# An antibody Fv against a Clostridium TrkA-N domain

The starting design was an antibody Fv directed at a TrkA-N domain-containing protein from Clostridium. Nothing was tested in the laboratory, so all structures and binding effects here are computational predictions.

Target sequence: MYNAIIGTGIFTKLLIENFIESNKNIILISNKDDLEKFKNDTSIIKKSLDIKNSKLIRYEILSKNYSKTIIYTDNDMLTLMLAESLKDIDNIYAIFNSKSINKLVTSNCNCLFIDEIFKKYFNEEIL

Starting design: VH: EVQLVESGGGLVQPGGSLRLSCAASGFTFSDYRIHWVRQAPGKGLEWVAAIKADTGNTYYADSVKGRFTISADTSKNTAYLQMNSLRAEDTAVYYCSRLYQPQLFDVWGQGTLVTVSS VL: DIQMTQSPSSLSASVGDRVTITCRASQDIFDLLAWYQQKPGKAPKLLIYSASTLQSGVPSRFSGSRSGTDFTLTISSLQPEDFATYYCQQYFEYPYTFGQGTKVEIK

Modelled complex:
């Protein structure tokens, strides 16, 4: 059973490491240019799809039986568009770079906000 | 053996209420989405509502939104369709069905008839 | 909502005939289309899913195909037990929607 990561961002390698360390199988789904940055990573399956095409991504998720689907891109508006198009599908998780996008979220989501997590950790450990 | 059995159909006056049950056996109810599909006499199939039993997430056709409520009791392996403010156009055989991955209706009950008439 | 336009609404055919039923989606649904058979007084029975994949236990005379948003159910050699009403159904997005049905009658 595979887990899917849709898109790439600064922390994608860390996400991959966490899944691999947990003995989980991963497919990384993104644009060809994004995937080129991971060409030497033999621990994951890579699939080139136009992630700006939300219907195509929806078809991919509906036609495959992924355990968890993680949406994480370097563009929070793209992440939001994908999350909204998949809002009726189980086990969809969206990782946003900024909490400010939360004002635009119109559905229940399994959402994470990287800046909020960092801010909380910084406050606890340094301040 | 995988089975779905509907019950609770009957004759009801316009504006009345009725609760349908869909009892499941032979599978873990919480792993699937349960759907209600109806068929008016002599007409085609119409999707009505769905529930994901483990999360409680619900989905409705516009024609029933606000009047019908789908729910599930995983301890009884049973889904329910509470139908309120019934109208003559709600007259139909109501089927429950299990959505199989990758998201197909692979198991159907035998249906229960709801007649809305004065 | 995605509308499914099914044709013909009915047809008459003889045992052994090749029967073709079509369904058109109002929007791209990829191959997320199912075909059902329903006999009077019975629940629908799944025949084909993913536009062309035969459900287990369904005879090989049934087949499905897709060209864009046009979908076809074919019965290569009609048998007496195939007289029924057939429905297509999209499962790309809610609300899931069905075609109006095609009644196949014996000539």
């Amino acid at each position: 059973m595979y887990n899917a990561i849709i898109g790439t961002g600064i922390f994608t390698k860390l996400l991959i490491e966490n899944f691999i360390e947990s003995n989980k199988n991963i497919i990384l789904i993104s644009n060809k240019d994004d995937l080129e940055k991971f060409k030497n990573d033999t621990s994951i399956i890579k699939k080139s799809l136009d992630i700006k095409n939300s219907k195509l991504i929806r078809y991919e998720i509906l036609s495959k039986n992924y355990s968890k689907t993680i949406i994480y891109t370097d563009n929070d508006m793209l992440t939001l568009m994908l999350a909204e198009s998949l809002k009726d599908i189980d086990n969809i998780y969206a990782i946003f770079n900024s909490k400010s996008i939360n004002k635009l979220v119109t559905s229940n989501c399994n959402c994470l906000f990287i800046d909020e997590i960092f801010k909380k950790y910084f406050n606890e450990e340094i301040l | 053996e995988v089975q779905l059995v509907e019950s609770g159909g009957g004759l009801v006056q316009p504006g009345g209420s009725l609760r349908l049950s869909c009892a499941a056996s032979g599978f873990t109810f919480s792993d699937y989405r349960i759907h209600w599909v109806r068929q008016a006499p002599g007409k085609g199939l119409e999707w009505v509502a769905a529930i994901k039993a483990d999360t409680g997430n619900t989905y409705y056709a516009d024609s029933v939104k606000g009047r019908f409520t789908i729910s599930a009791d995983t301890s009884k392996n049973t889904a329910y369709l509470q139908m309120n403010s019934l109208r003559a156009e709600d007259t139909a055989v109501y089927y429950c069905s299990r959505l199989y991955q990758p998201q197909l209706f692979d198991v159907w009950g035998q249906g229960t008839l709801v007649t809305v008439s004065s | 909502d995605i509308q499914m336009t099914q044709s013909p609404s009915s047809l008459s055919a003889s045992v052994g005939d090749r029967v073709t039923i079509t369904c058109r989606a109002s929007q791209d649904i990829f191959d997320l289309l199912a075909w059902y058979q329903q006999k009077p007084g019975k629940a629908p029975k799944l025949l084909i899913y993913s536009a062309s994949t035969l459900q287990s236990g369904v005879p090989s005379r049934f087949s499905g195909s897709r060209s864009g948003t046009d979908f076809t159910l074919t019965i290569s050699s009609l048998q007496p037990e195939d007289f029924a009403t057939y429905y297509c159904q999209q499962y790309f997005e809610y609300p899931y929607t069905f075609g109006q049905g095609t009644k196949v009658e014996i000539k």

Numbering runs sequentially along each chain, and antibody residues are labelled heavy or light.

The light chain lay against a target helix, with light F30, D31, L32 and F92 gathered around target Y59, and light Q27 reaching target K55. The heavy chain faced an acidic loop, where heavy R33 and K52 formed salt bridges with target D90. Heavy Y59 and light Y94 rested against target D88.

## Polar contacts and their surroundings

Round 1 combined heavy R33K + Q101E. Besides its salt bridge, R33 had hydrogen-bonded to the backbone of target D88, while Q101 had no steady contact. The pair was predicted to be tolerated, with no real gain, and the starting design stayed.

The lysine kept the backbone bond and packed against D88 but lost the bridge, and the glutamate found no partner. New links elsewhere may have compensated: heavy T55 to target N108, heavy N57 to target K87, and light E93 to target K55.

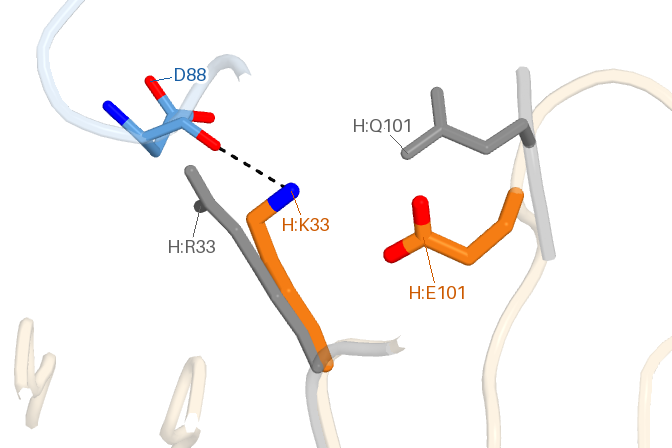
Heavy R33K + Q101E near target D88, with the old binder laid onto the new pose, old side chains in gray, new ones in orange and target residues in blue. Throughout, dashed lines are the polar contacts of just the one model drawn; only those that persist from model to model count as bonds in the text.

Round 2 tried heavy Y59R + light Q27I. The tyrosine had lain against target D88 and bonded to its backbone, and the glutamine had hydrogen-bonded to target K55. The variant was predicted to bind far more weakly and was dropped.

No reliable pose emerged. Isoleucine cannot replace glutamine's hydrogen bond, and arginine may have crowded the already basic heavy R33 and K52, but neither mutation could be blamed alone.

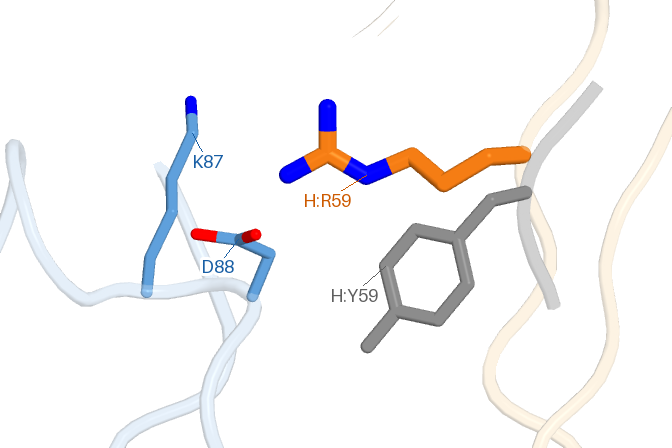
Heavy Y59R beside target K87 and D88.

In round 3, heavy D54S replaced a CDR-H2 aspartate that had no steady hold on the target. Predicted binding was essentially unchanged, and the aspartate stayed. Serine was equally unengaged, which probably explained the indifference.

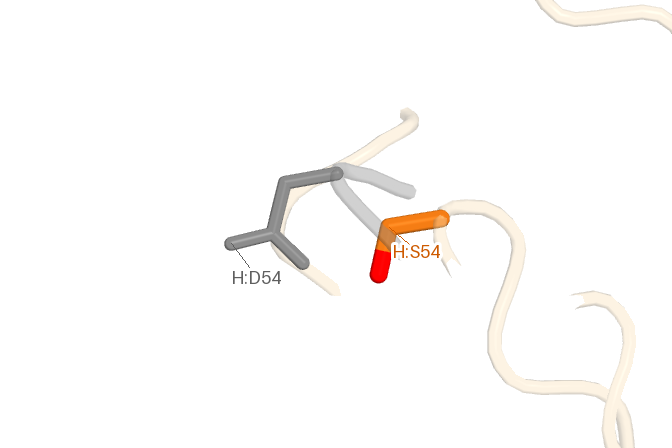
Heavy D54S, with no target residue close enough to draw.

## The light-chain aromatics

Round 4 introduced light F92S in CDR-L3. The phenylalanine had packed against target K55, R58 and Y59, and its backbone had hydrogen-bonded to R58. The mutation was predicted to be severely damaging and was discarded.

The complex could not be modelled with confidence. Lysine and arginine have long hydrocarbon stems that can support a ring, and serine was probably too small and polar to cover them.

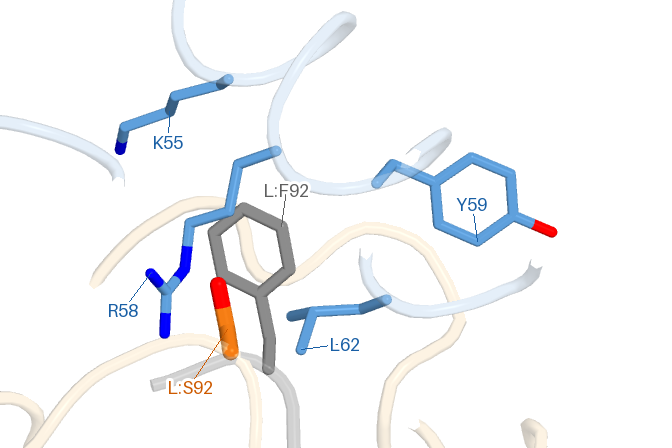
Light F92S with target K55, R58, Y59 and L62.

Light Y94R, in round 5, altered the tyrosine lying against target D88. It was predicted to destabilize the complex greatly and was not kept.

No dependable pose was found. Although arginine might seem a natural partner for aspartate, the result suggested that a flexible cation could not stand in for this flat ring.

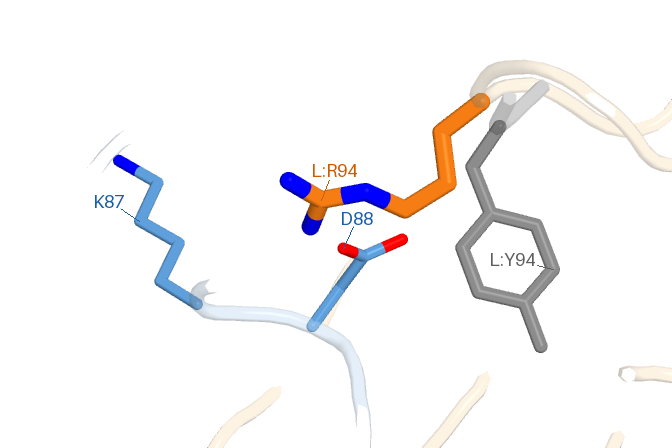
Light Y94R near target K87 and D88.

Round 6 made light F30I, at a CDR-L1 ring spanning target K55, L56 and Y59. By the score it was far inferior, so phenylalanine remained.

The placement of the Fv became uncertain. Isoleucine is hydrophobic too, but its shorter, branched shape probably could not cover the same stretch of helix.

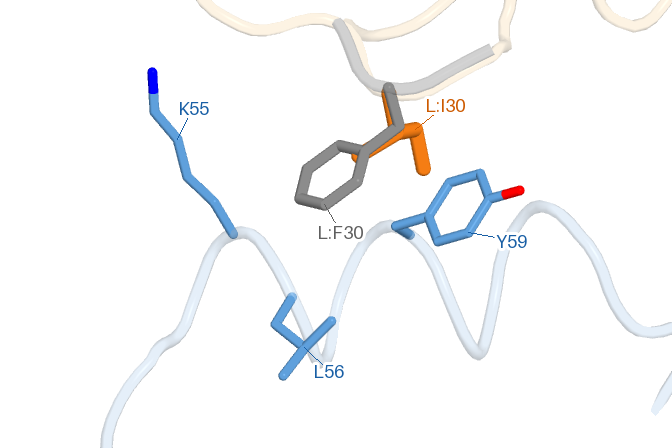
Light F30I laid onto the earlier design's pose, with target K55, L56 and Y59.

Round 7 tested light Y96W, where the tyrosine had no persistent target contact. The mutation was predicted to be neutral and was not adopted. Tryptophan made no lasting contact either, so its extra surface apparently went unused.

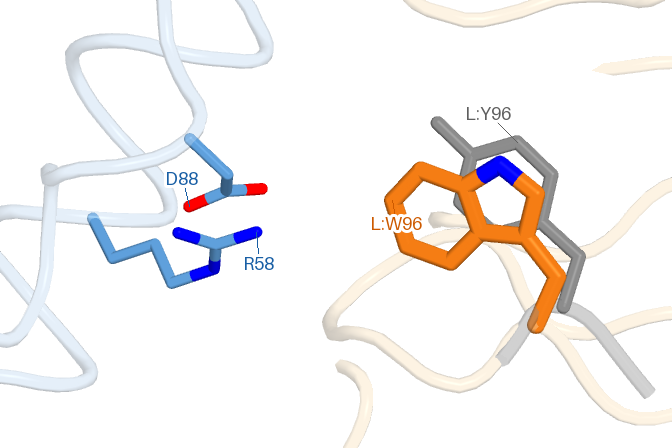
Light Y96W with target R58 and D88.

Light Y91V followed in round 8, at another tyrosine without a steady target partner. It was predicted to be advantageous, and the variant became the best design so far.

Valine only grazed target L62, but heavy Q103 now packed against that leucine. Removing the ring may have let CDR-H3 settle closer to the helix.

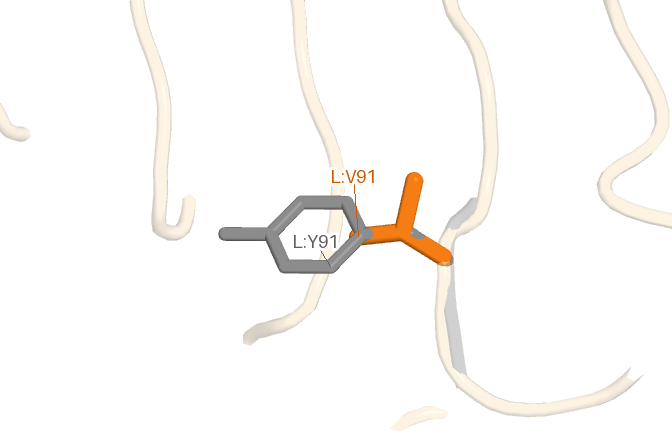
Light Y91V, with no target residue near enough to show.

## CDR-H2 and the acidic loop

Round 9 added heavy K52S, replacing a lysine that lay against target D90 and formed a salt bridge with it. This variant was predicted to bind more tightly and took over as the best design so far.

Serine hydrogen-bonded to D90 instead. An exposed salt bridge pays a price in desolvation and side-chain freedom, and a short hydroxyl may have held the carboxylate more economically.

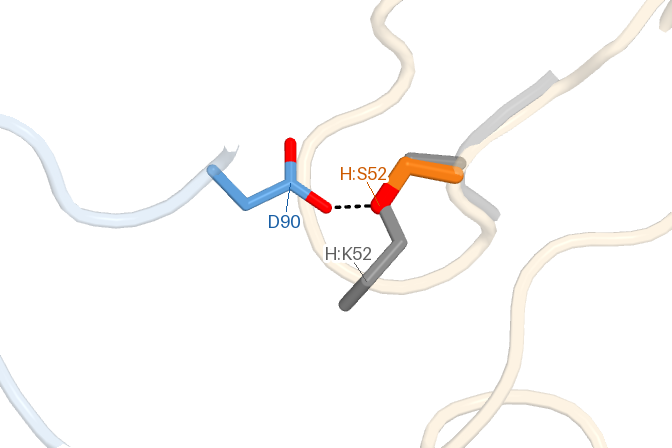
Heavy K52S beside target D90.

Round 10 paired heavy I34M + Y59S. I34 had no steady target contact, whereas Y59 had packed against target D88 and bonded to its backbone. Together they were predicted to stabilize the complex, and both were carried forward.

Neither new side chain held the target. Instead, the backbones of heavy A53 and D54 gained hydrogen bonds to target D90, D54 packed against it, and heavy R33 lost its bridge to it. A small residue at heavy 59, unlike the earlier arginine, may have allowed CDR-H2 to shift, although the methionine's share was never isolated.

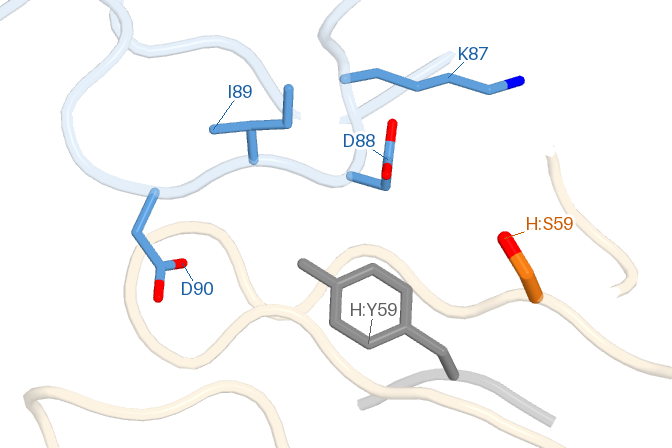
Heavy Y59S with target K87, D88, I89 and D90.

## Loops flanking the helix and target D90

Round 11 joined heavy D31Y + light L32I. The aspartate had only brushed target D90, while the leucine packed against target Y59 and L62. The combination was much inferior to the best design so far by the score, and was set aside.

Both replacements kept their predecessors' contacts. Heavy P102 even gained packing against target L62 and N65, as did light F92 against L62. The contacts did not explain the loss.

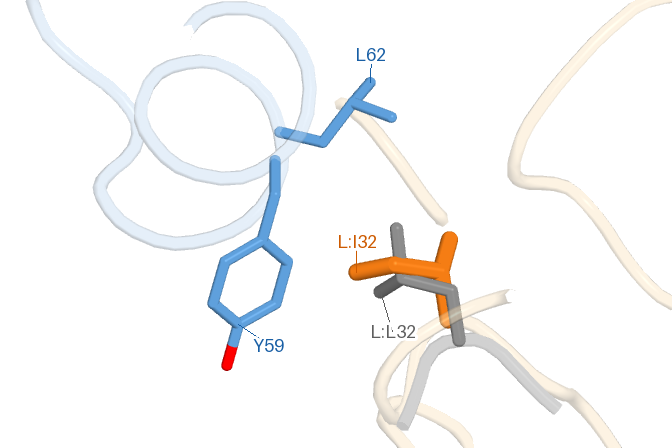
Light L32I against target Y59 and L62.

Round 12 returned to heavy D54S. By now the aspartate packed against target D90 despite their like charges, bonded to it through its own backbone, and hydrogen-bonded to target N110 and the backbone of target N91. The mutation was predicted to be damaging, and D54 was retained.

Serine bonded to D90, but the links to N91 and N110 vanished, along with heavy A53's backbone bond. That network evidently outweighed the repulsion. A mutation that was neutral in round 3 now had something to disrupt.

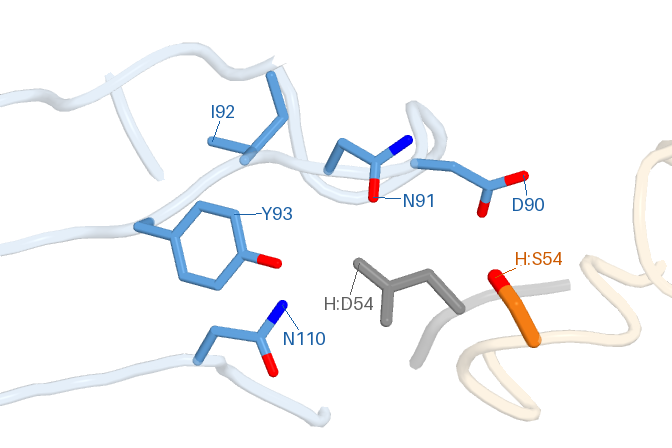
Heavy D54S with target D90, N91, I92, Y93 and N110.

In round 13, heavy G56A + P102A changed a glycine that skimmed target N108 and a proline resting on target S63. Weaker binding was predicted, and neither mutation was kept.

A56 still skimmed N108, while A102 packed against target L62 and heavy Q103 lost its contact there. Glycine permits unusual turns and proline restrains the backbone, so either replacement could have disturbed its loop.

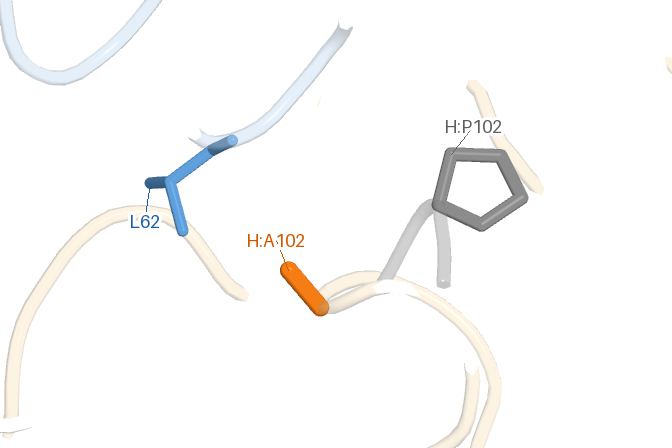
Heavy P102A near target L62, with the old binder laid onto the new pose.

## CDR-L1 and target Y59

Round 14 brought light F30M to the ring covering target K55, L56 and Y59. It was predicted to destabilize the complex and was rejected.

Methionine retained only the contact with Y59. Taken with the isoleucine result, this suggested that the site needed a broad, flat surface as well as hydrophobicity.

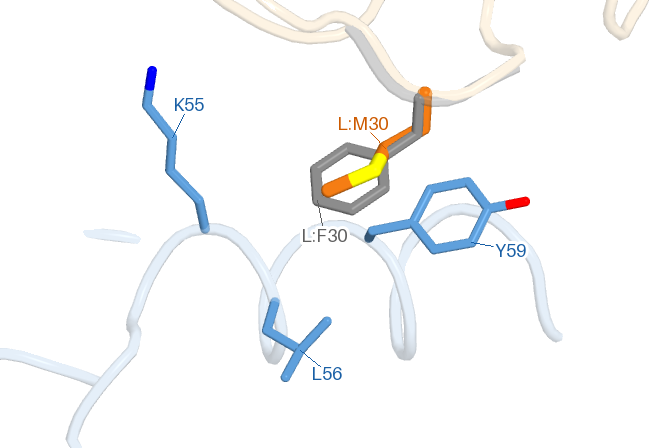
Light F30M with target K55, L56 and Y59.

Round 15 examined light D31Y, where the aspartate both touched and hydrogen-bonded to target Y59. The variant was predicted to bind more weakly, leaving the best design so far unchanged.

Tyrosine preserved the packing but lost the bond. A carboxylate is a good acceptor for a phenolic hydroxyl, and the added ring apparently did not make up for it.

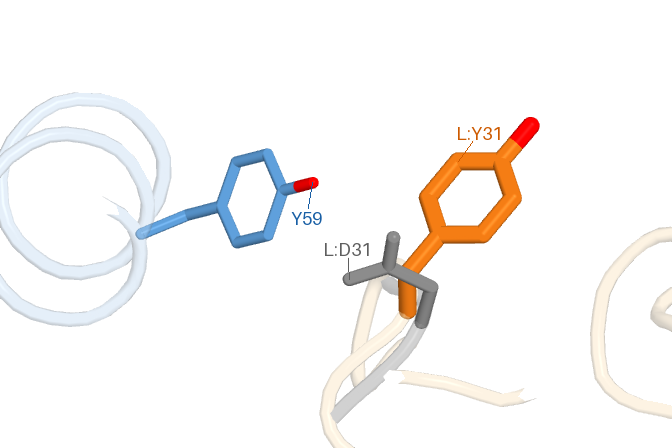
Light D31Y beside target Y59.

## The assembled complex

The best design overall came from round 10 and carried light Y91V + heavy K52S + heavy I34M + heavy Y59S. It was far superior to the start by the score, with a confidently modelled interface.

Final design: VH: EVQLVESGGGLVQPGGSLRLSCAASGFTFSDYRMHWVRQAPGKGLEWVAAISADTGNTSYADSVKGRFTISADTSKNTAYLQMNSLRAEDTAVYYCSRLYQPQLFDVWGQGTLVTVSS VL: DIQMTQSPSSLSASVGDRVTITCRASQDIFDLLAWYQQKPGKAPKLLIYSASTLQSGVPSRFSGSRSGTDFTLTISSLQPEDFATYYCQQVFEYPYTFGQGTKVEIK

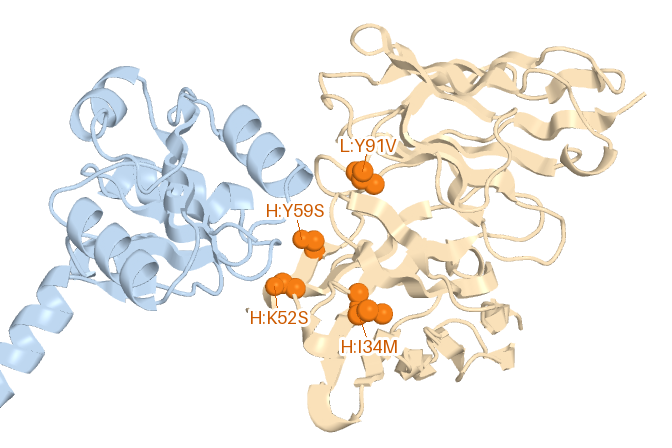
The whole final complex, with the target in pale blue, the binder in pale orange and side chains differing from the start as orange spheres.

## What this target wants

On the target helix from K55 to L62, the predictions favored aromatic rings at light 30 and 92, and an aspartate at light 31 to accept target Y59's hydrogen bond. Light L32 and heavy Q103 covered target L62, with a compact valine preferred at light 91.

At the acidic loop, they favored tyrosine at light 94 against target D88, which also formed a salt bridge with heavy R33 in the final model. Around target D90, they favored short polar side chains: serine at heavy 52 and aspartate at heavy 54, the latter reaching target N91 and N110. Serine at heavy 59 was supported only together with methionine at heavy 34.

The predictions argued against replacing the light-chain contact rings with small, aliphatic or charged residues, and against exchanging heavy G56 and P102 together for alanine. They also cautioned against choosing by charge alone, since the arginine-bearing variants near target D88 fared poorly while an aspartate beside target D90 was worth keeping.